The starting design was a nanobody seated over a short loop, and the neighbouring helices, of an AraC/XylS-type helix-turn-helix domain protein from Bacillota.

Target: MLGEAVYIIQNQYSENLTLDDVARQVFISPYYLSHLFREELGVTFLEYLTRIRMEEAKRLLCDRSLTILDISARVGYEDPSYFSKVFKKNTGVSPNQYRK

Starting nanobody: QVQLVESGGRLVQTGGSLRLSCAASGDTSSILRIGWFRQAPGKEREFVAAIGVSDGATYYADSVAGRFTISRDNAKNTVALQMNSLKPEDTAIYYCAALVRLSSVGFGEYWGQGTQVTVSS

The two are predicted to dock like this:
Amino acid sequence: MLGEAVYIIQNQYSENLTLDDVARQVFISPYYLSHLFREELGVTFLEYLTRIRMEEAKRLLCDRSLTILDISARVGYEDPSYFSKVFKKNTGVSPNQYRK
Amino acid sequence: QVQLVESGGRLVQTGGSLRLSCAASGDTSSILRIGWFRQAPGKEREFVAAIGVSDGATYYADSVAGRFTISRDNAKNTVALQMNSLKPEDTAIYYCAALVRLSSVGFGEYWGQGTQVTVSS
Repeated sequence: MLGEAVYIIQNQYSENLTLDDVARQVFISPYYLSHLFREELGVTFLEYLTRIRMEEAKRLLCDRSLTILDISARVGYEDPSYFSKVFKKNTGVSPNQYRK
Repeated sequence: QVQLVESGGRLVQTGGSLRLSCAASGDTSSILRIGWFRQAPGKEREFVAAIGVSDGATYYADSVAGRFTISRDNAKNTVALQMNSLKPEDTAIYYCAALVRLSSVGFGEYWGQGTQVTVSS
């Protein structure tokens, strides 16, 4: 069950993905899926999704041909300013500082 | 490919009961879960209940827990939804759906045509 949800997140993190969307795709209630994330992974769905997005952002930042705008969009953020704020919160530095 | 055919939707009074049935056919060996979703007029399709093919585990939306029971007849490849204590809010088109494994890590969905349930006051 949790493995199916994790698979969906790993393949759809770049989209506007919600807890309800994932729960629907694995045929369970959003309440039960939320419970699974807290009990088995110790994090919320949003925290897990953010982790996946930040891991990919770090990888993409190694490619200097990609702008911060490009990377933001590829990892699922419409607003690059918001992306930079989330990235700094999760890594301690801005995306531009990270790629130095 | 999986085909799903729902039956049993009709008009019932508030407080009444109704049993929906879903017959699965075709390549059913790859089915992980079979369940029911519903869509009321002007609303998004929502999860109702599901049952796991291999483990028999059942899952219910909070809005139907305690009133609806999902069950499976392995011999006939059918899934039933027993709906008790029906309310006007249960009025919707009910869809049978199957979650299937397509590859070692991939999966897909098959959907029936839907059956109308109407609960009158």

Nothing here was measured: structures and binding effects alike are computational predictions. Numbering is sequential along each chain, without antibody conventions.

The target's loop residue Phe27 lay among the nanobody's Arg33 (CDR1), Phe37 and Phe47 (framework), Ala50 (CDR2), and Ala97, Leu99 and Glu109 (CDR3). Arg33 also formed a salt bridge with target Glu4 and a hydrogen bond to the Val26 backbone. At the flanks, nanobody Tyr59 covered target Met1, Ile28 and Tyr32, while Val105 and Phe107 met the helical Tyr7.

Each variant carried substitutions in the nanobody and was compared with the template, the best design up to that point.

## Leu99Ile and Phe107Ile

With Leu99Ile and Phe107Ile in CDR3, predicted binding was reduced. Leu99 had rested against target Val26 and Phe27, and Phe107 against Tyr7, but the variant could not be placed reliably. Either branching near the backbone or loss of the ring may have been responsible.

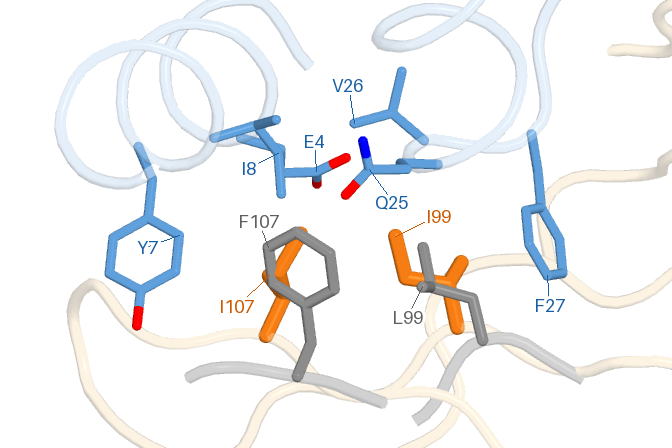
Leu99Ile and Phe107Ile near target Tyr7, Val26 and Phe27, with old side chains gray, new ones orange and target residues blue. Each close-up shows one of several predicted models, with close polar atoms joined by dashes; the discussion ignores those that don't recur across predictions.

## Phe107Tyr and Glu109His

Phe107Tyr with Glu109His outperformed the template in silico. Tyr107 kept the contact with target Tyr7 and reached Glu4, a plausible neighbour for a hydroxyl. Like the glutamate, His109 touched target Phe27, but it also lay against Gln25 and hydrogen-bonded to its backbone. Nanobody Val105 lost its backbone hydrogen bond to Tyr7. Both substitutions were carried forward, their separate contributions unknown.

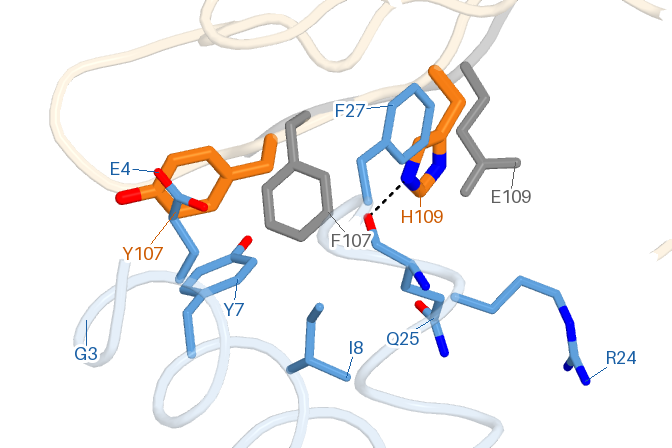
Phe107Tyr and Glu109His beside target Glu4, Tyr7, Gln25 and Phe27.

## Leu32His, Ala50Met and Tyr59Leu

Predicted affinity was much lower for Leu32His, Ala50Met and Tyr59Leu together, and no dependable complex emerged. Leu32, in CDR1, had only grazed target Glu4. The likelier problems were methionine crowding target Phe27, or leucine covering Met1, Ile28 and Tyr32 less well than a ring.

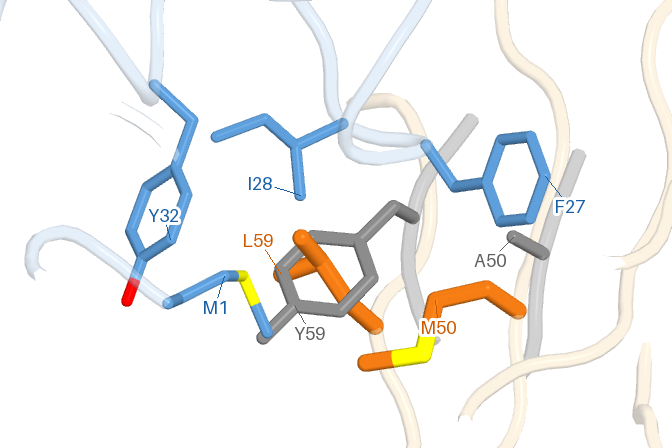
Tyr59Leu and Ala50Met with target Met1, Phe27, Ile28 and Tyr32.

## Ala50Tyr

Ala50Tyr alone was expected to be a far weaker binder. The alanine methyl had sat directly against target Phe27, and with tyrosine the binding mode became uncertain. A small residue here probably leaves the space that the target's ring needs.

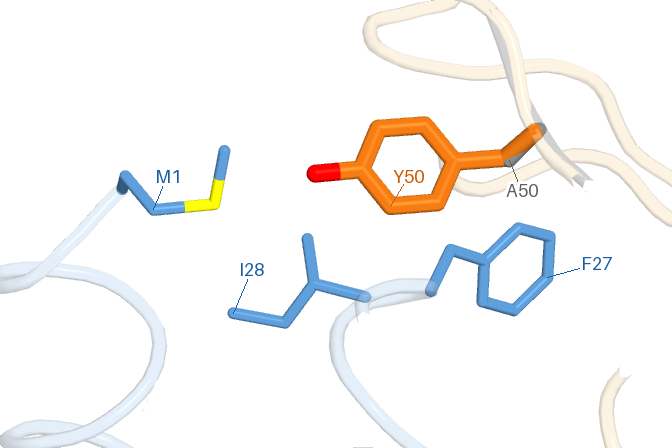
Ala50Tyr, laid onto the template's pose, with target Met1, Phe27 and Ile28.

## Arg33Ile and Gly106Ile

Combining Arg33Ile with Gly106Ile sharply reduced predicted binding, leaving no credible pose. Isoleucine could supply neither the arginine's salt bridge to target Glu4 nor its hydrogen bond to Val26. Replacing Gly106, at the edge of target Tyr7, may also have strained CDR3.

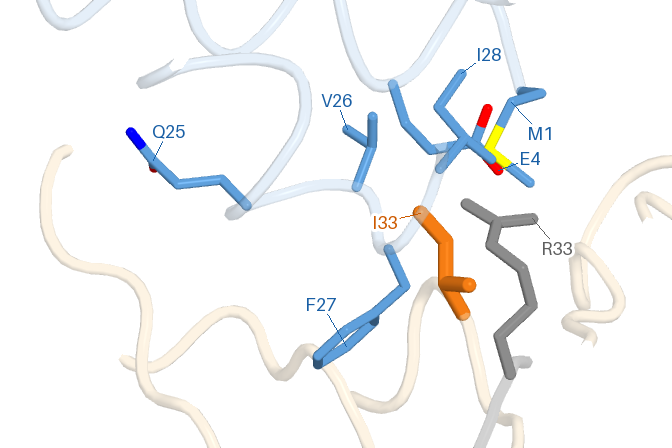
Arg33Ile among target Met1, Glu4, Val26 and Phe27.

## Tyr59Arg and Tyr107Trp

The variant with Tyr59Arg and Tyr107Trp badly underperformed in silico, and its placement was unresolved. Arginine would put a charge against the largely nonpolar patch of target Met1, Ile28 and Tyr32, while tryptophan might be too broad beside Glu4 and Tyr7. Either could explain the loss.

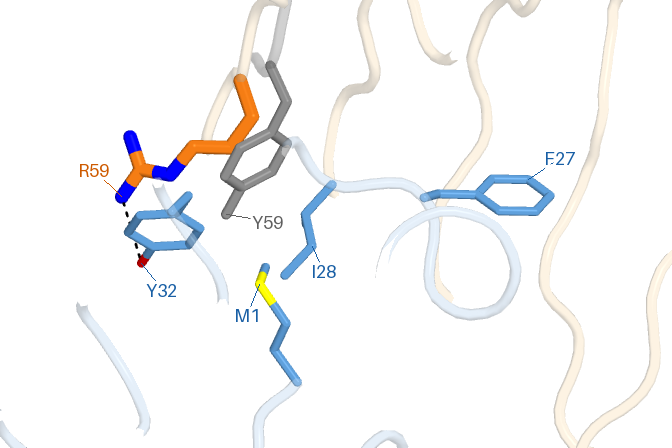
Tyr59Arg facing target Met1, Ile28 and Tyr32.

## His109Thr

His109Thr left predicted binding essentially unchanged. Threonine stayed against target Phe27 but gave up the contact and backbone hydrogen bond with Gln25, suggesting that those added little. The template kept histidine.

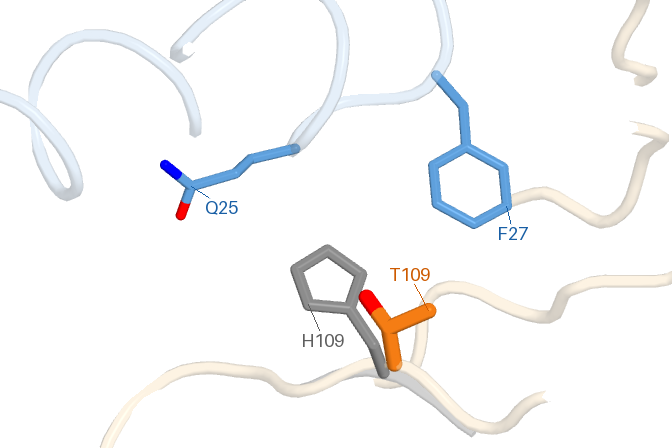
His109Thr next to target Gln25 and Phe27.

## Leu99Phe

Leu99Phe improved predicted binding. Where leucine had touched target Val26 and Phe27, phenylalanine extended to Glu4 and Gln25 as well, and nanobody Arg33 gained a contact with Ile28. The broader ring apparently filled spare room between the helices while staying beside Phe27. This variant became the template.

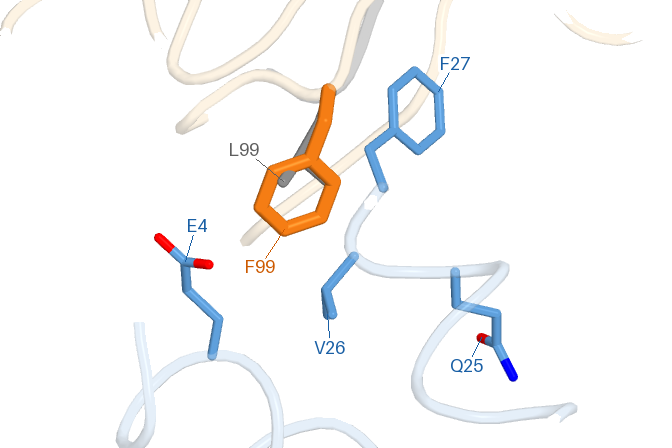
Leu99Phe with target Glu4, Gln25, Val26 and Phe27.

## Leu32Lys and Phe99Ser

Leu32Lys with Phe99Ser gave a much lower predicted affinity and no trustworthy pose. Although lysine might have complemented nearby target Glu4, serine removed the ring spanning Glu4, Gln25, Val26 and Phe27. That lost surface was the more probable cause.

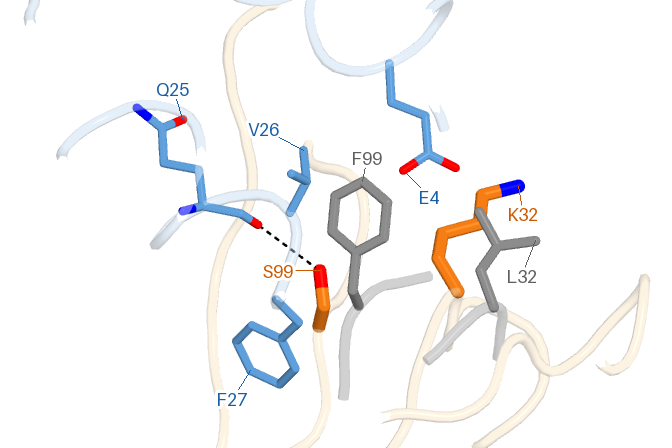
Phe99Ser and Leu32Lys near target Glu4, Gln25, Val26 and Phe27.

## Tyr59Gly

Tyr59Gly was expected to be a weaker binder. Glycine held none of the ring's contacts with target Met1, Ile28 and Tyr32. Nanobody Arg33 also exchanged its Glu4 salt bridge and Val26 hydrogen bond for a bond to the Phe27 backbone, so the ring may help hold the neighbouring interface in register.

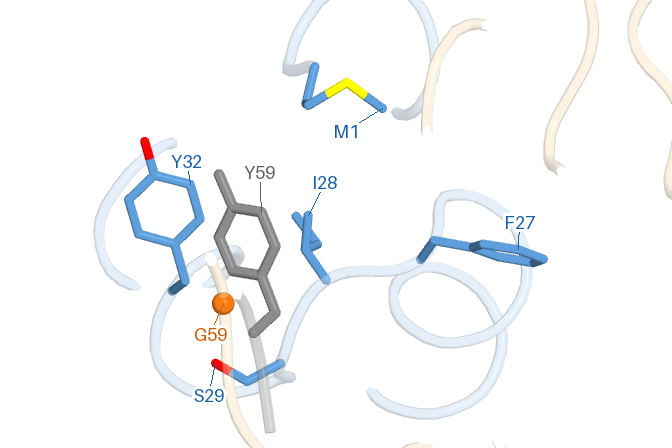
Tyr59Gly opposite target Met1, Ile28 and Tyr32.

## Ala97Trp and Ala98Met

Predicted binding was greatly reduced by Ala97Trp and Ala98Met, at the base of CDR3. Ala97 had lain against target Phe27, with Ala98 just brushing it. The variant found no convincing fit, presumably because the added bulk obstructed that ring's site.

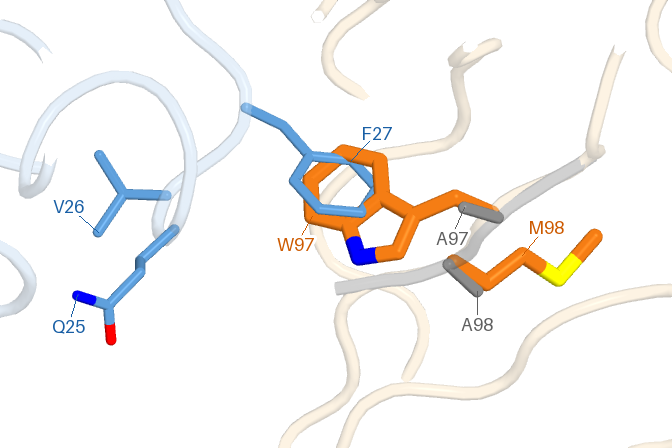
Ala97Trp and Ala98Met, laid onto the template's pose, by target Gln25, Val26 and Phe27.

## Ala97Val

Ala97Val underperformed in silico by a wide margin. Valine still touched target Phe27, and the only contact lost was between nanobody Arg33 and target Ile28. The contacts hardly explain so large an effect, though two extra methyl groups might keep Phe27 from seating fully.

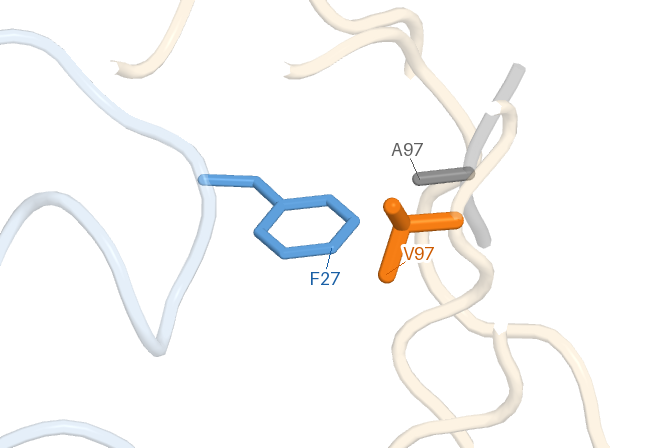
Ala97Val against target Phe27.

## Arg33Thr, Tyr59Lys and Ala97Leu

Together, Arg33Thr, Tyr59Lys and Ala97Leu made predicted affinity far lower, with no reliable complex. Each was suspect: threonine removed the charge paired with target Glu4, lysine replaced the ring over Met1, Ile28 and Tyr32, and leucine added bulk beside Phe27.

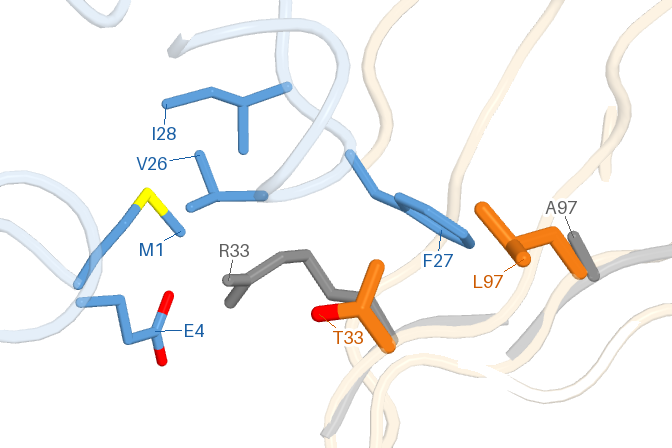
Arg33Thr and Ala97Leu, laid onto the template's pose, with target Glu4, Val26 and Phe27.

## Ser30Asn, Tyr59Phe and Val105Thr

Ser30Asn, Tyr59Phe and Val105Thr jointly raised predicted affinity, and all three entered the template. Phe59 covered target Met1, Ile28 and Tyr32 as tyrosine had, so the hydroxyl appeared dispensable on this nonpolar patch. Position 30, in CDR1, made no persistent contact before or after, and position 105 still only skimmed target Tyr7. The contacts did not reveal the source of the gain.

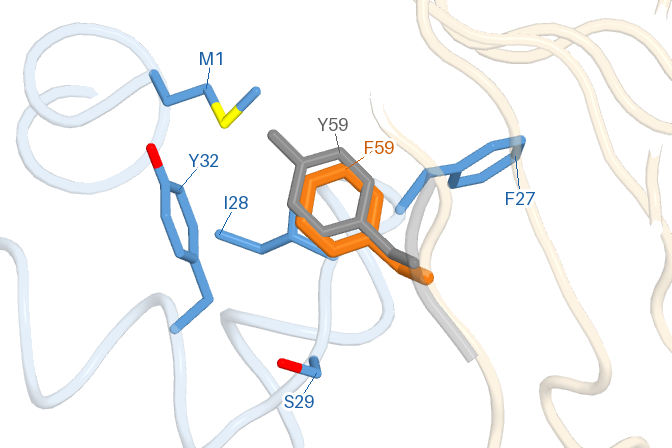
Tyr59Phe over target Met1, Ile28 and Tyr32.

## Ala97Ser

Ala97Ser was expected to bind more weakly than the template. Serine preserved the contact with target Phe27 but brought a hydroxyl into nonpolar surroundings, probably at a cost in desolvation. Taken with valine, this suggested that the position needed to be both small and nonpolar.

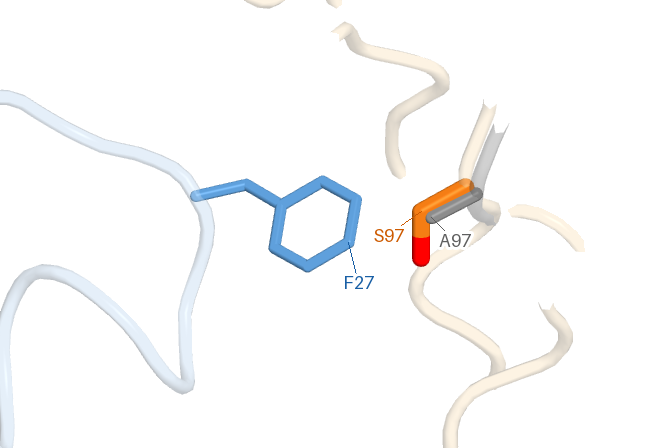
Ala97Ser beside target Phe27.

## Thr105Ser

With Thr105Ser, predicted binding stayed about the same. Both residues made only glancing contact with target Tyr7, so the methyl group seemed to matter little. Threonine was retained.

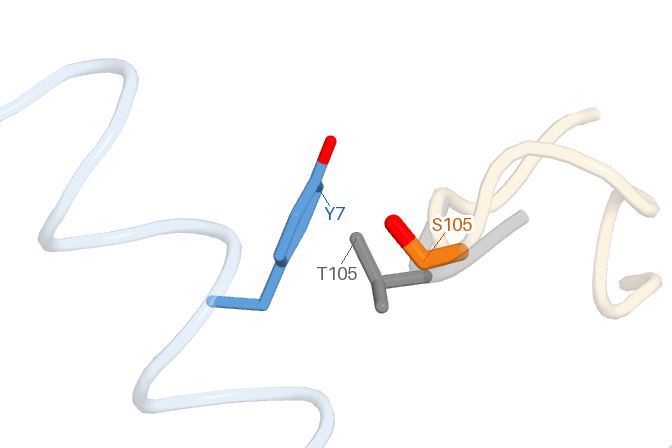
Thr105Ser near target Tyr7.

## Leu32Phe, Ala97Lys and Gly106Lys

Leu32Phe, Ala97Lys and Gly106Lys together strongly reduced predicted binding, and the pose was left undefined. Leu32 and Gly106 had been marginal to target Glu4 and Tyr7, respectively. A long, charged lysine in the tight space beside Phe27 was the likeliest cause, although it was not tested alone.

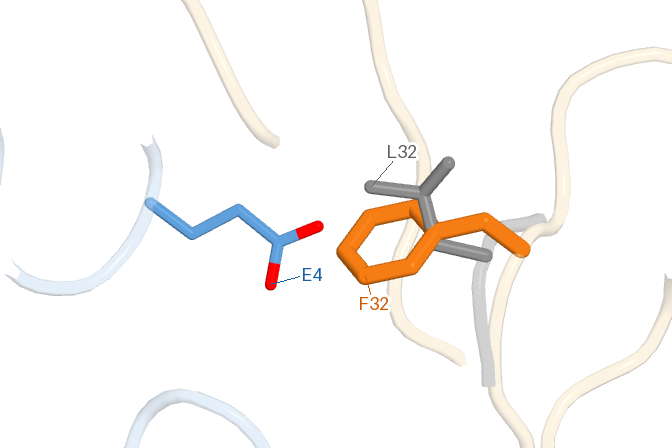
Leu32Phe, laid onto the template's pose, near target Glu4.

## The final design and the target's preferences

The best design carried Ser30Asn, Tyr59Phe, Leu99Phe, Val105Thr, Phe107Tyr and Glu109His. It was expected to be a much stronger binder than the start, with moderate confidence in the modelled interface.

Final nanobody: QVQLVESGGRLVQTGGSLRLSCAASGDTSNILRIGWFRQAPGKEREFVAAIGVSDGATFYADSVAGRFTISRDNAKNTVALQMNSLKPEDTAIYYCAAFVRLSSTGYGHYWGQGTQVTVSS

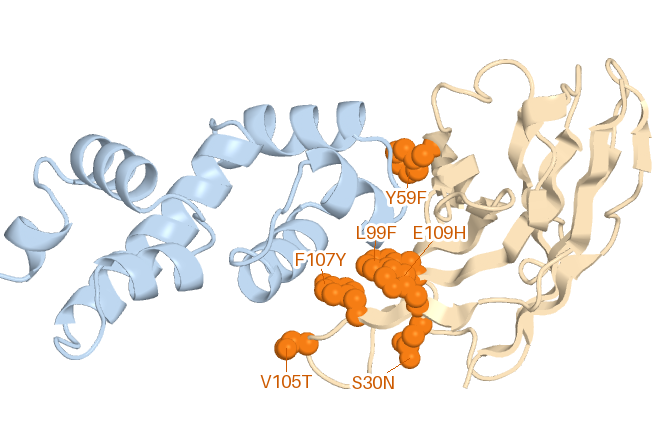
The whole final complex, target pale blue and nanobody pale orange, with side chains that differ from the start as orange spheres.

The predictions favored a close-fitting nonpolar pocket for target Phe27, lined by nanobody Phe37 and Phe47, with alanines at 50 and 97 leaving room for the ring. Around it they favored aromatic side chains: phenylalanine at 99 across target Glu4 and Gln25 to Phe27, a ring at 59 over Met1, Ile28 and Tyr32, and tyrosine at 107 against Glu4 and Tyr7, though that last choice was never isolated. Nanobody Arg33 supplied the charge partner for target Glu4 and a hydrogen bond to the Val26 backbone; it looked worth keeping, but was only ever replaced alongside other residues.

Nanobody positions 105 and 109 tolerated the small polar replacements tried. The predictions argued against added bulk at 50 or 97, a polar group at 97, and loss of the ring at 59 or, less certainly, at 99.